A leucine on a helix of the bacterial UPF0235 protein GWP04_01255 lay amid the site examined here, with basic side chains on one side and strands on the other. A 64-residue minibinder met this surface through its first and third helices. All structures were computed, and all binding outcomes were predicted from them rather than measured.

Target sequence: MPPFRAHPEGTEVTVWVVPGASRTEVAGLHDGALRVRVAAPPEGGKANKAVVRMIAEKTGVRVRLMSGTASRRKRLLIEGLTPREAAKSLLSSAGS

Starting binder: SESEEFQRAATELFDALDSSGSAAELRRIFREFSKNAPPEFREVLYLIFWIYMEDLAEEQAKKQ

A model of the two together, with the target as the first chain:
Amino acid sequence: MPPFRAHPEGTEVTVWVVPGASRTEVAGLHDGALRVRVAAPPEGGKANKAVVRMIAEKTGVRVRLMSGTASRRKRLLIEGLTPREAAKSLLSSAGS
Amino acid sequence: SESEEFQRAATELFDALDSSGSAAELRRIFREFSKNAPPEFREVLYLIFWIYMEDLAEEQAKKQ
């Protein structure tokens, strides 16, 4: 079920990125994707780097952008975590 | 802030669900949290509940 889907290498998360925010944070759901505000502007891949960094910091594992380089809707691979582990890391305050 | 309230509510739900071991317990916990959840949290509650139900089903399938 979106936004989290099991993947052989971990968990794929679908995010909806809102650039230019005052803070970088997970902010609920948008159309079946995890809504993520990022403090970075959209240009030059800065929002992409910000969302990858934030998710890697929250999960403690390697994260790669799988698709959506030029789109607000992006798919990222969270390596080595199950959907439950990934969801808990991103949606709860534990590990902040 | 709304983000902090969201994360706190989700943390409480995760902790409650982690203590359960059956589909009946998961459904009961979900119903309790859903009773007073603001509309903006309902989709996330359903998502979390669905993840736990899928995980439980996969665990049961592996024990065959």
């Amino acid at each position: 079920m979106p936004p989290f889907r099991a993947h052989p290498e971990g968990t794929e998360v679908t995010v909806w990125v809102v650039p230019g925010a005052s803070r970088t944070e997970v902010a609920g759901l948008h159309d079946g994707a995890l809504r993520v505000r990022v403090a970075a502007p959209p240009e030059g891949g800065k929002a992409n780097k910000a969302v990858v960094r934030m998710i890697a910091e929250k999960t403690g594992v390697r994260v790669r952008l799988m698709s959506g380089t030029a789109s607000r809707r992006k798919r990222l691979l969270i390596e080595g975590l199950t959907p439950r582990e990934a969801a808990k890391s991103l949606l709860s305050s534990a590990g902040s | 802030s709304e983000s902090e309230e969201f994360q706190r509510a989700a943390t409480e739900l995760f902790d409650a669900l982690d203590s359960s071991g059956s589909a009946a317990e998961l459904r009961r916990i979900f119903r309790e949290f859903s009773k007073n959840a603001p509309p903006e949290f309902r989709e996330v509650l359903y998502l979390i509940f669905w993840i736990y139900m899928e995980d439980l089903a996969e665990e049961q399938a592996k024990k065959q």

Each variant was built on the best binder so far, termed the parent sequence. Swapped residues always belonged to the binder, and their contact partners to the target.

The first variant swapped Ser3 to Ala and Leu47 to Arg. Ser3 had hydrogen-bonded to target Glu25 and the Val26 backbone, while Leu47 lay against Pro3 and Phe4. Against the starting binder, the pair likely won on predicted binding and was carried forward. Ala3 still touched Glu25, and Arg47 reached Met1, Pro3 and the Pro2 backbone. That backbone hydrogen bond may have helped, although neither swap was isolated.

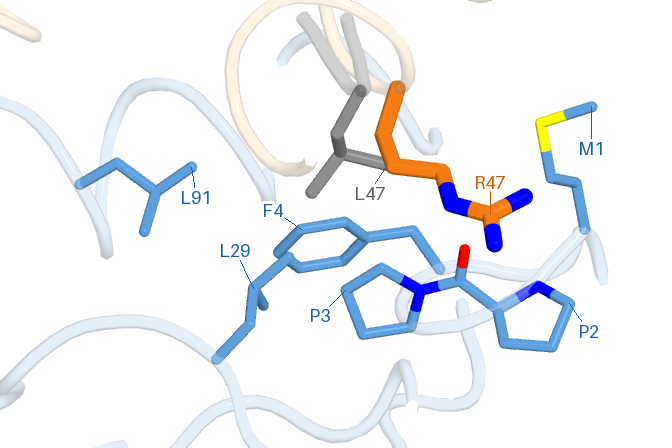
Leu47 (gray) to Arg (orange), with target Met1, Pro2, Pro3 and Phe4 in blue. Throughout, dashed lines are the polar contacts of just the one model drawn; the description keeps to bonds found in a majority of the models.

Ala3 to Met, Arg47 to Phe, Ile48 to Leu and Asp55 to His replaced residues contacting Glu25, the target's N-terminus, Leu91 and Arg84, respectively. On this prediction, the swaps would make binding much weaker. The binder could not be placed reliably, and removing the Asp55 salt bridge was only one possible cause.

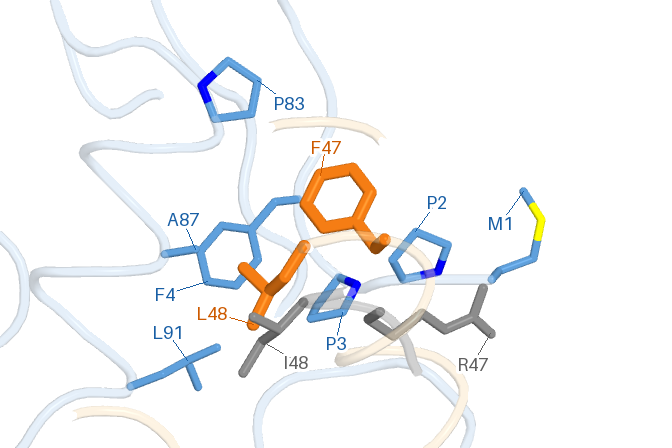
Arg47 to Phe and Ile48 to Leu, with target Pro3, Phe4 and Leu91.

Gln7 to Arg altered a residue that only grazed the target around Val26 and Ser93. The variant was expected to bind about as well as the parent sequence and was not kept. Arg7 rested on Ser92 and Ser93 but approached Lys58, whose like charge perhaps offset the gain.

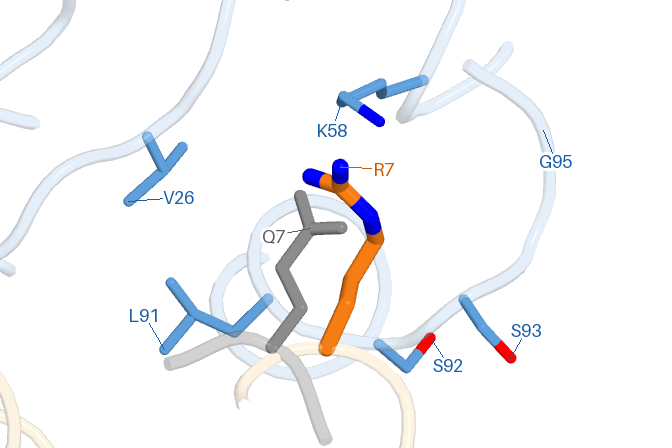
Gln7 to Arg, with target Lys58, Ser92 and Ser93.

Next came Glu43 to Leu, Arg47 to Val and Ile48 to Met, at positions touching Leu29, the target's N-terminus and Leu91. This set likely lost heavily to the parent sequence on predicted binding. No dependable complex emerged to show why.

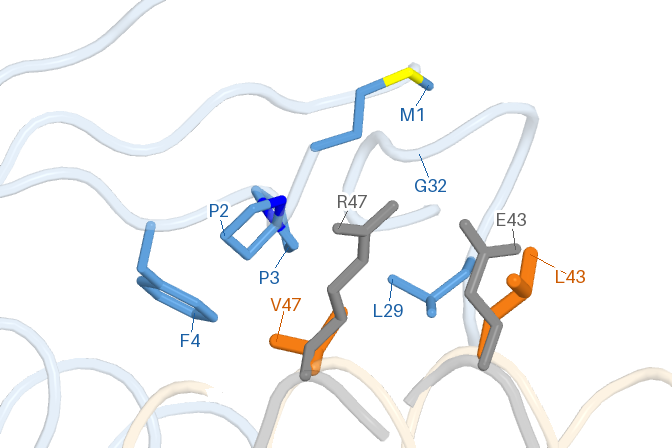
Arg47 to Val and Glu43 to Leu, with target Pro3 and Leu29.

Glu2 to Thr, Ala10 to Gln and Glu43 to Gln affected a salt bridge to Arg37 and contacts with Leu91 and Leu29. As modelled, they would weaken binding greatly. The binding geometry was uncertain, but glutamine may have been too large and polar for alanine's place against Leu91.

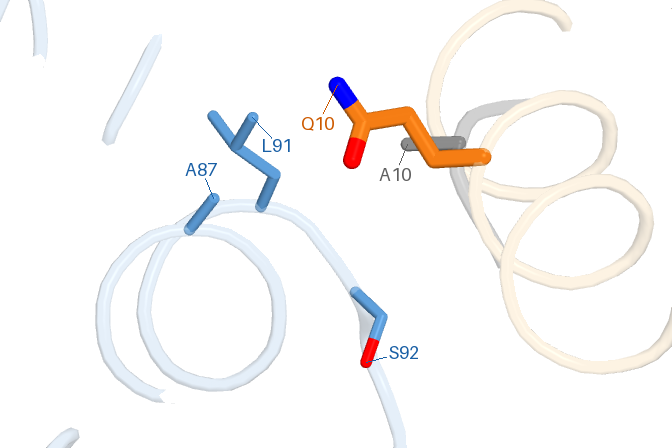
Ala10 to Gln, overlaid on the parent's pose, with target Ala87, Leu91 and Ser92.

Gln7 to Arg returned alongside Phe14 to Ile and Val44 to Leu. Gln7 had made only glancing contacts, Phe14 had covered Ala87, Lys88, Leu91 and Ser92, and Val44 had met Leu29. The variant was predicted to bind more tightly and became the parent sequence. The binder shifted, with Ile14 and Leu44 both touching Leu91. Arg7, though near Arg23, now formed a salt bridge with Glu25 and a hydrogen bond to the Val26 backbone. Since Arg7 alone had tied, the gain probably required at least one companion swap.

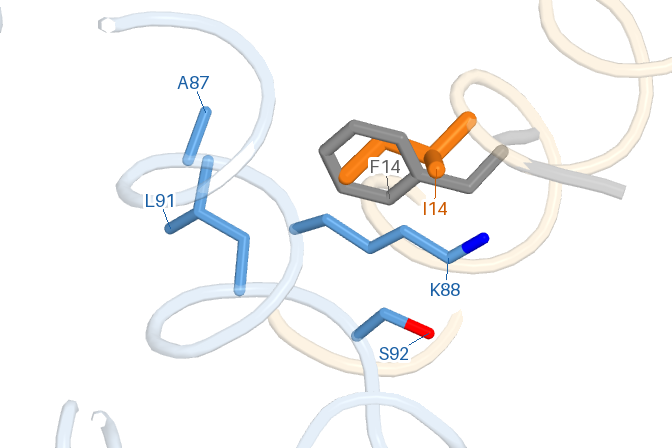
Phe14 to Ile, with target Ala87, Lys88, Leu91 and Ser92.

Ala3 to Leu was paired with Glu4 to His; Ala3 had touched Ala27, and Glu4 had no lasting partner. Against the parent sequence, the pair likely lost by a wide margin on computed binding. Leu3 reached Glu25 and Ala27, but binder Phe6 lost Leu29 and Leu91, suggesting that added bulk pried the first helix away.

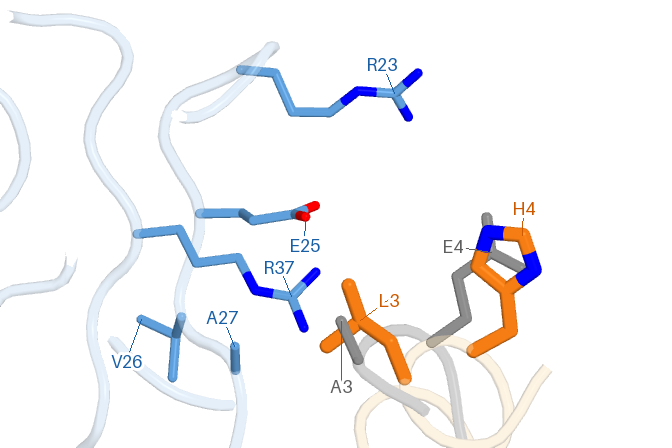
Ala3 to Leu and Glu4 to His, with target Glu25 and Ala27.

Another variant combined Phe6 to Trp, Leu44 to Ile and Arg47 to Leu. Phe6 had contacted Gly28, Leu29, Leu34 and Leu91; Leu44 had touched Leu91, and Arg47 Met1 and Pro3. On this prediction, binding would be little different, and the parent sequence stood. Trp6 gave up Leu29 and Leu34, while Ile44 and Leu47 both picked up Leu29, so gains and losses may have balanced.

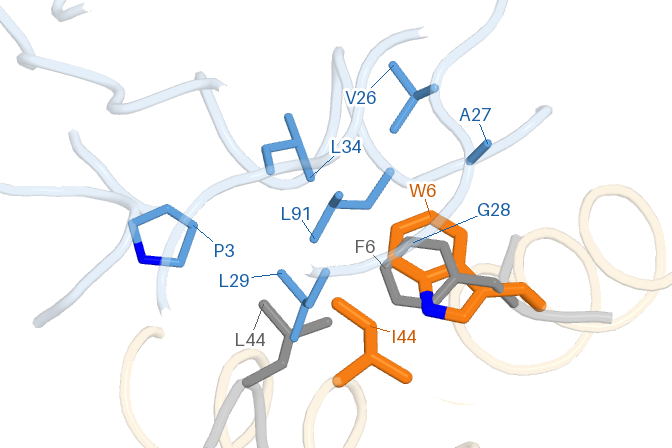
Phe6 to Trp and Leu44 to Ile, with target Gly28, Leu29 and Leu91.

Glu40 to Val, Arg47 to Lys, Tyr52 to Arg and Asp55 to Ser followed. Glu40 had brushed Leu29, Arg47 had met Met1 and Pro3, and the other two had flanked Arg84. The variant was expected to bind far less tightly than the parent sequence. Lys47 stayed by the target's N-terminus, but Ser55 could not form a salt bridge and Arg52 set a positive charge beside Arg84, a plausible combined penalty.

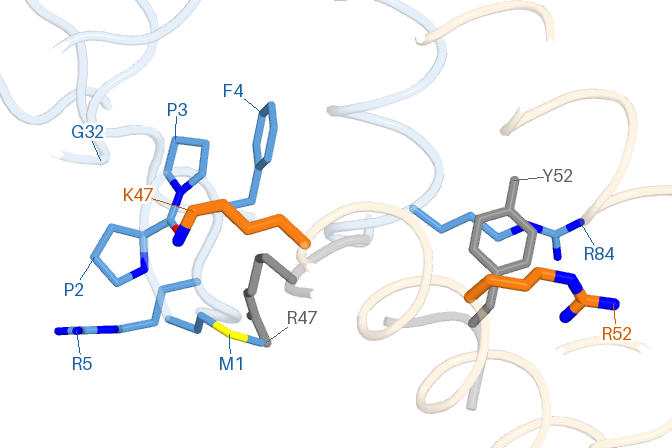
Arg47 to Lys and Tyr52 to Arg, with target Pro2, Pro3 and Arg84.

Thr11 to Ser trimmed a residue hydrogen-bonded to the Ser93 backbone. This swap likely won on predicted binding and was adopted. Ser11 kept the bond and settled against Ser92, perhaps because losing a methyl group allowed a closer fit to the loop.

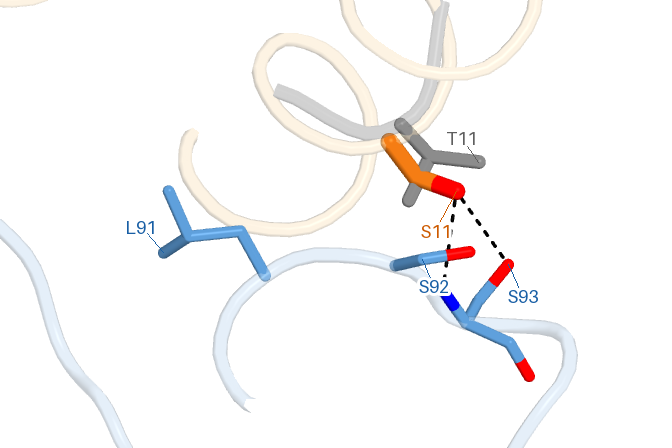
Thr11 to Ser, with target Leu91, Ser92 and Ser93.

Arg7 to Lys, Ala10 to Arg, Leu44 to Met and Ile51 to Lys were made together. Arg7 had engaged Glu25 and Val26, Ala10 and Leu44 had shared Leu91, and Ile51 had sat among Phe4, Pro83 and Arg84. By this calculation, binding would be much weaker. No reliable arrangement was found; introducing charges at two nonpolar contacts was a likely cause.

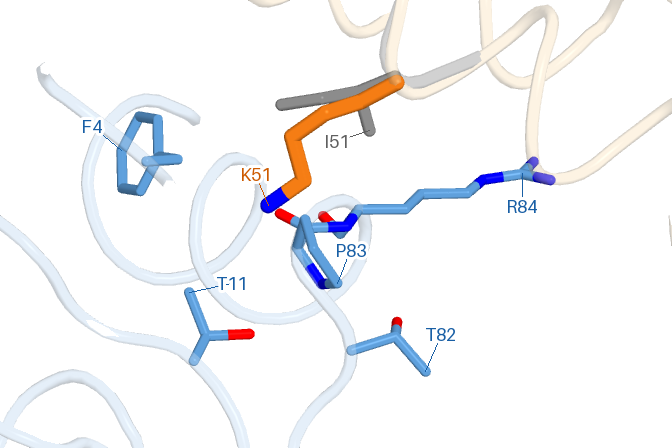
Ile51 to Lys, overlaid on the parent's pose, with target Phe4, Pro83 and Arg84.

Tyr52 to Trp enlarged a ring lying against Arg84. The variant was predicted to bind about as well as the parent sequence, which was retained. Trp52 also reached Ala87 and Lys88, but that extra coverage apparently added little.

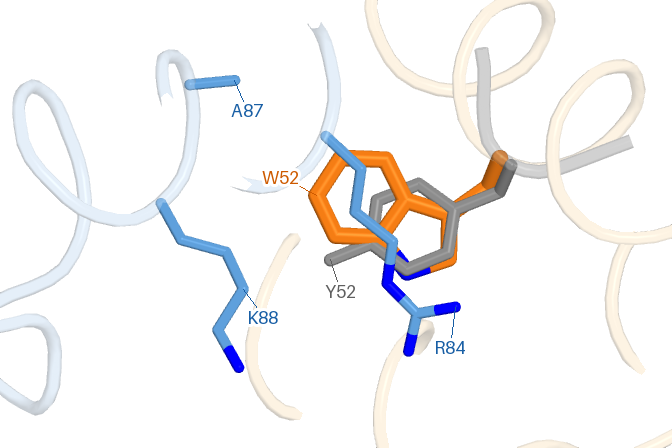
Tyr52 to Trp, with target Arg84, Ala87 and Lys88.

Glu59 to Arg reversed a charge that scarcely reached Arg84. It likely tied with the parent sequence on modelled binding and was set aside. Arg59 found no stable partner, consistent with a peripheral position.

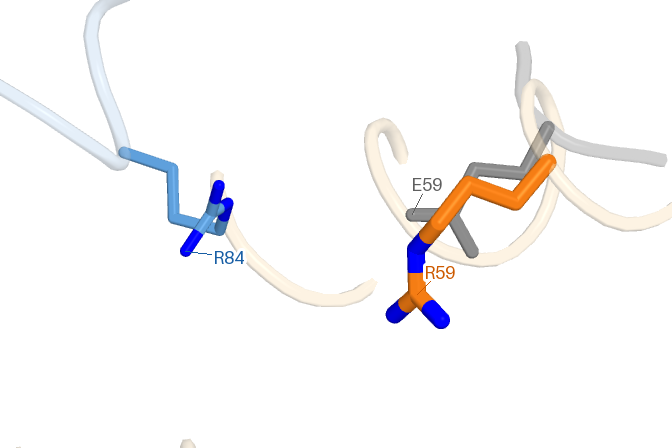
Glu59 to Arg, with target Arg84.

Arg47 to Pro removed a side chain that by then hydrogen-bonded to the Phe4 backbone. On this prediction, binding would be essentially unchanged, so arginine stayed. Pro47 touched Pro3, and binder Glu40 gained a salt bridge to Arg35, possibly compensating for the lost bond.

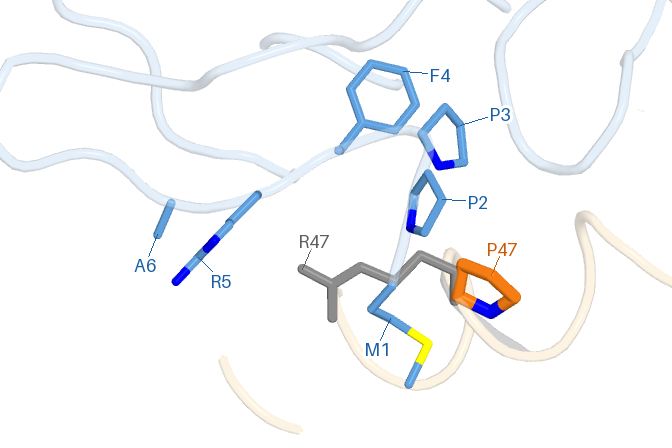
Arg47 to Pro, with target Pro3 and Phe4.

Phe6 to Arg replaced the ring covering Ala27, Gly28, Leu29 and Leu34. The variant was expected to bind far less tightly than the parent sequence. It could not be positioned with confidence, suggesting that this nonpolar strand surface suited a flat ring much better than a flexible, charged chain.

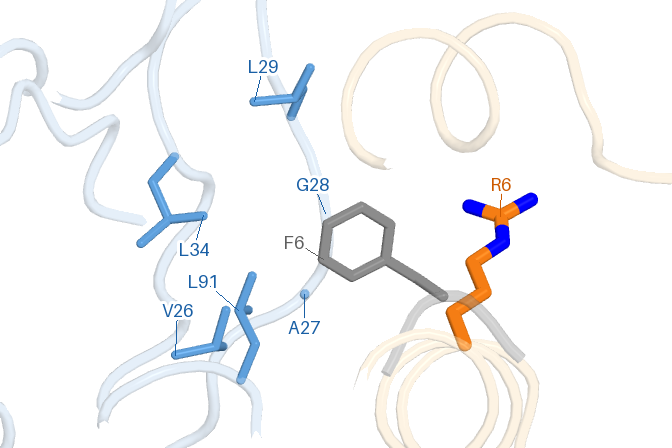
Phe6 to Arg, with target Ala27, Gly28, Leu29 and Leu34.

Arg47 to Ile again exchanged the partner of the Phe4 backbone. Against the parent sequence, it likely won on predicted binding and was kept. Ile47 bridged Pro3 and Leu29, while binder Ile48 gained Leu91 as Ile14 and Leu44 lost it. A branched hydrocarbon may have fitted this gap well. Hydrophobicity was no guarantee, however: in combinations, Leu47 had tied, and Phe47 and Val47 had fared badly.

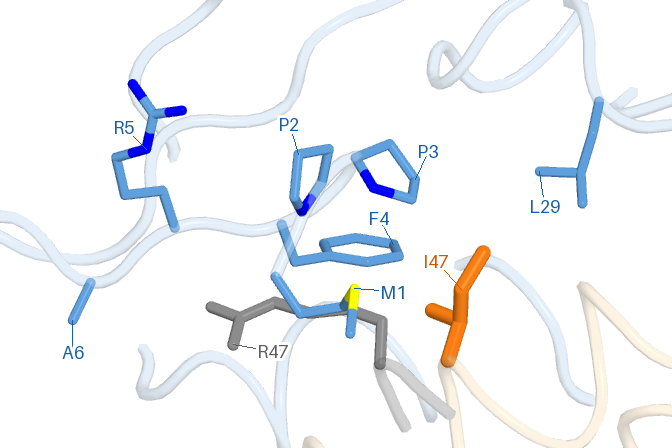
Arg47 to Ile, with target Pro3, Phe4 and Leu29.

Glu2 to Asp, Ser11 to Thr, Asp18 to Glu and Glu59 to Arg came next. Glu2 had grazed Arg37, Ser11 had hydrogen-bonded to Ser92 and Ser93, Asp18 had paired with Arg84 and Lys88, and Glu59 had been free. As computed, the swaps would make binding stronger, and all four were carried forward. Asp2 formed a salt bridge to Arg37, and Glu18 kept both bridges while leaning on Lys88. Thr11 held the Ser93 backbone, Arg59 neared Arg84, and binder Arg7 released Glu25 and Val26. Better-placed acids may explain the gain, but no swap could be credited individually.

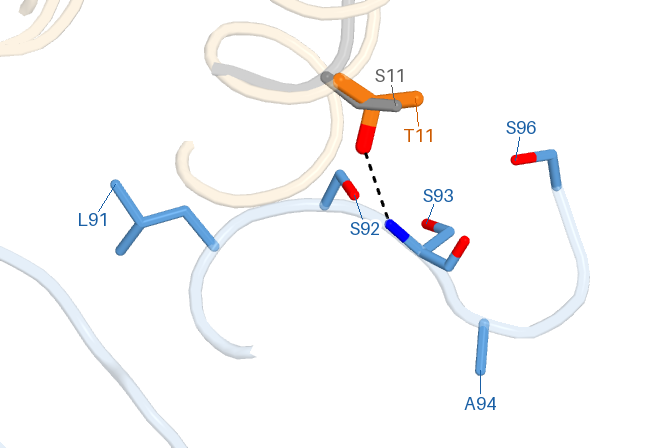
Ser11 to Thr, with target Leu91, Ser92 and Ser93.

Arg7 to Phe and Ile51 to Leu changed one residue bonded to Ser93 and another nestled against Phe4, Pro83 and Arg84. The variant was predicted to bind less tightly than the parent sequence. Phe7 touched Val26, Leu91 and Ser92 without the hydrogen bond, and Leu51 retained only Phe4; either loss could have been responsible.

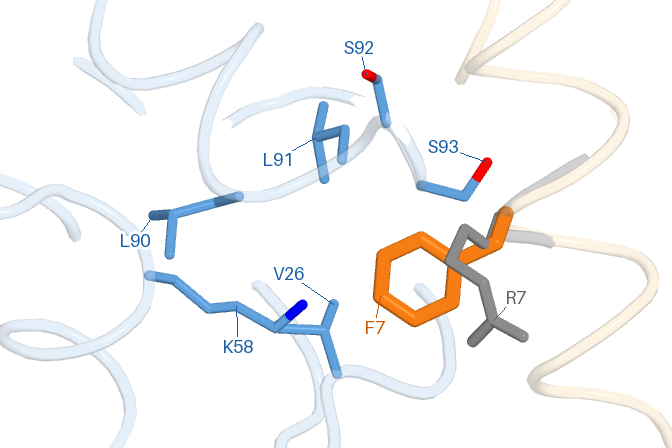
Arg7 to Phe, with target Val26, Leu91, Ser92 and Ser93.

Tyr52 to Trp was repeated on the newer parent sequence, where tyrosine still lay against Arg84. It likely tied on predicted binding and was not adopted. Trp52 added Lys88, and binder Arg7 regained Glu25 and Val26, so the contacts did not explain the tie.

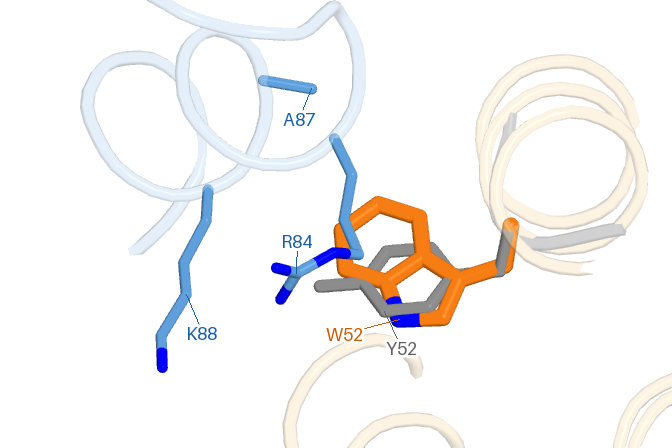
Tyr52 to Trp, shown with target Arg84, Ala87 and Lys88.

The best design overall was therefore the variant that introduced Asp2, Glu18 and Arg59 and restored Thr11, having inherited Ala3, Arg7, Ile14, Leu44 and Ile47. Its interface was modelled confidently, and its predicted binding far exceeded that of the starting binder.

Final binder: SDAEEFRRAATELIDALESSGSAAELRRIFREFSKNAPPEFRELLYIIFWIYMEDLAERQAKKQ

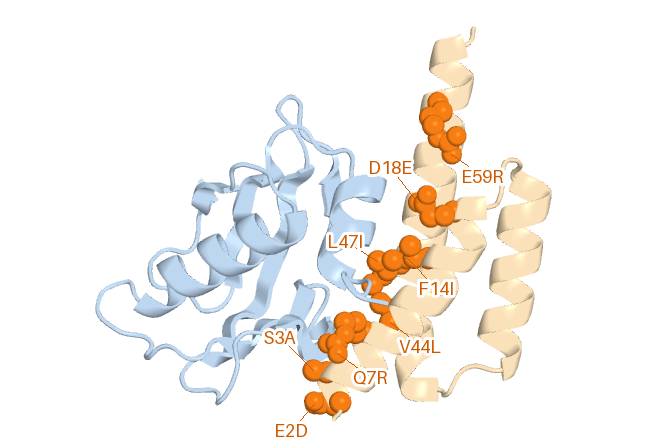
The final complex, with the target pale blue, the binder pale orange and side chains that differ from the start as orange spheres.

Taken together, the predictions favored a nonpolar center edged by acids. At the center, the binder offered an aromatic ring at position 6 to the target's strands, small Ala10 and aliphatic Ile48 to Leu91, Ile47 to Pro3 and Leu29, and Ile51 to Phe4, Pro83 and Arg84. Around it, acids at binder positions 2, 18 and 55 met target Arg37, Arg84 and Lys88, a hydroxyl at 11 held the Ser93 backbone, and either Tyr or Trp at 52 covered Arg84. Position 59 tolerated either charge. The clearest thing to avoid was arginine at position 6. Combined swaps also argued, less directly, against bulk at 3, large polar residues at 10, replacing Ile48 or Ile51, and giving up the acid at 55.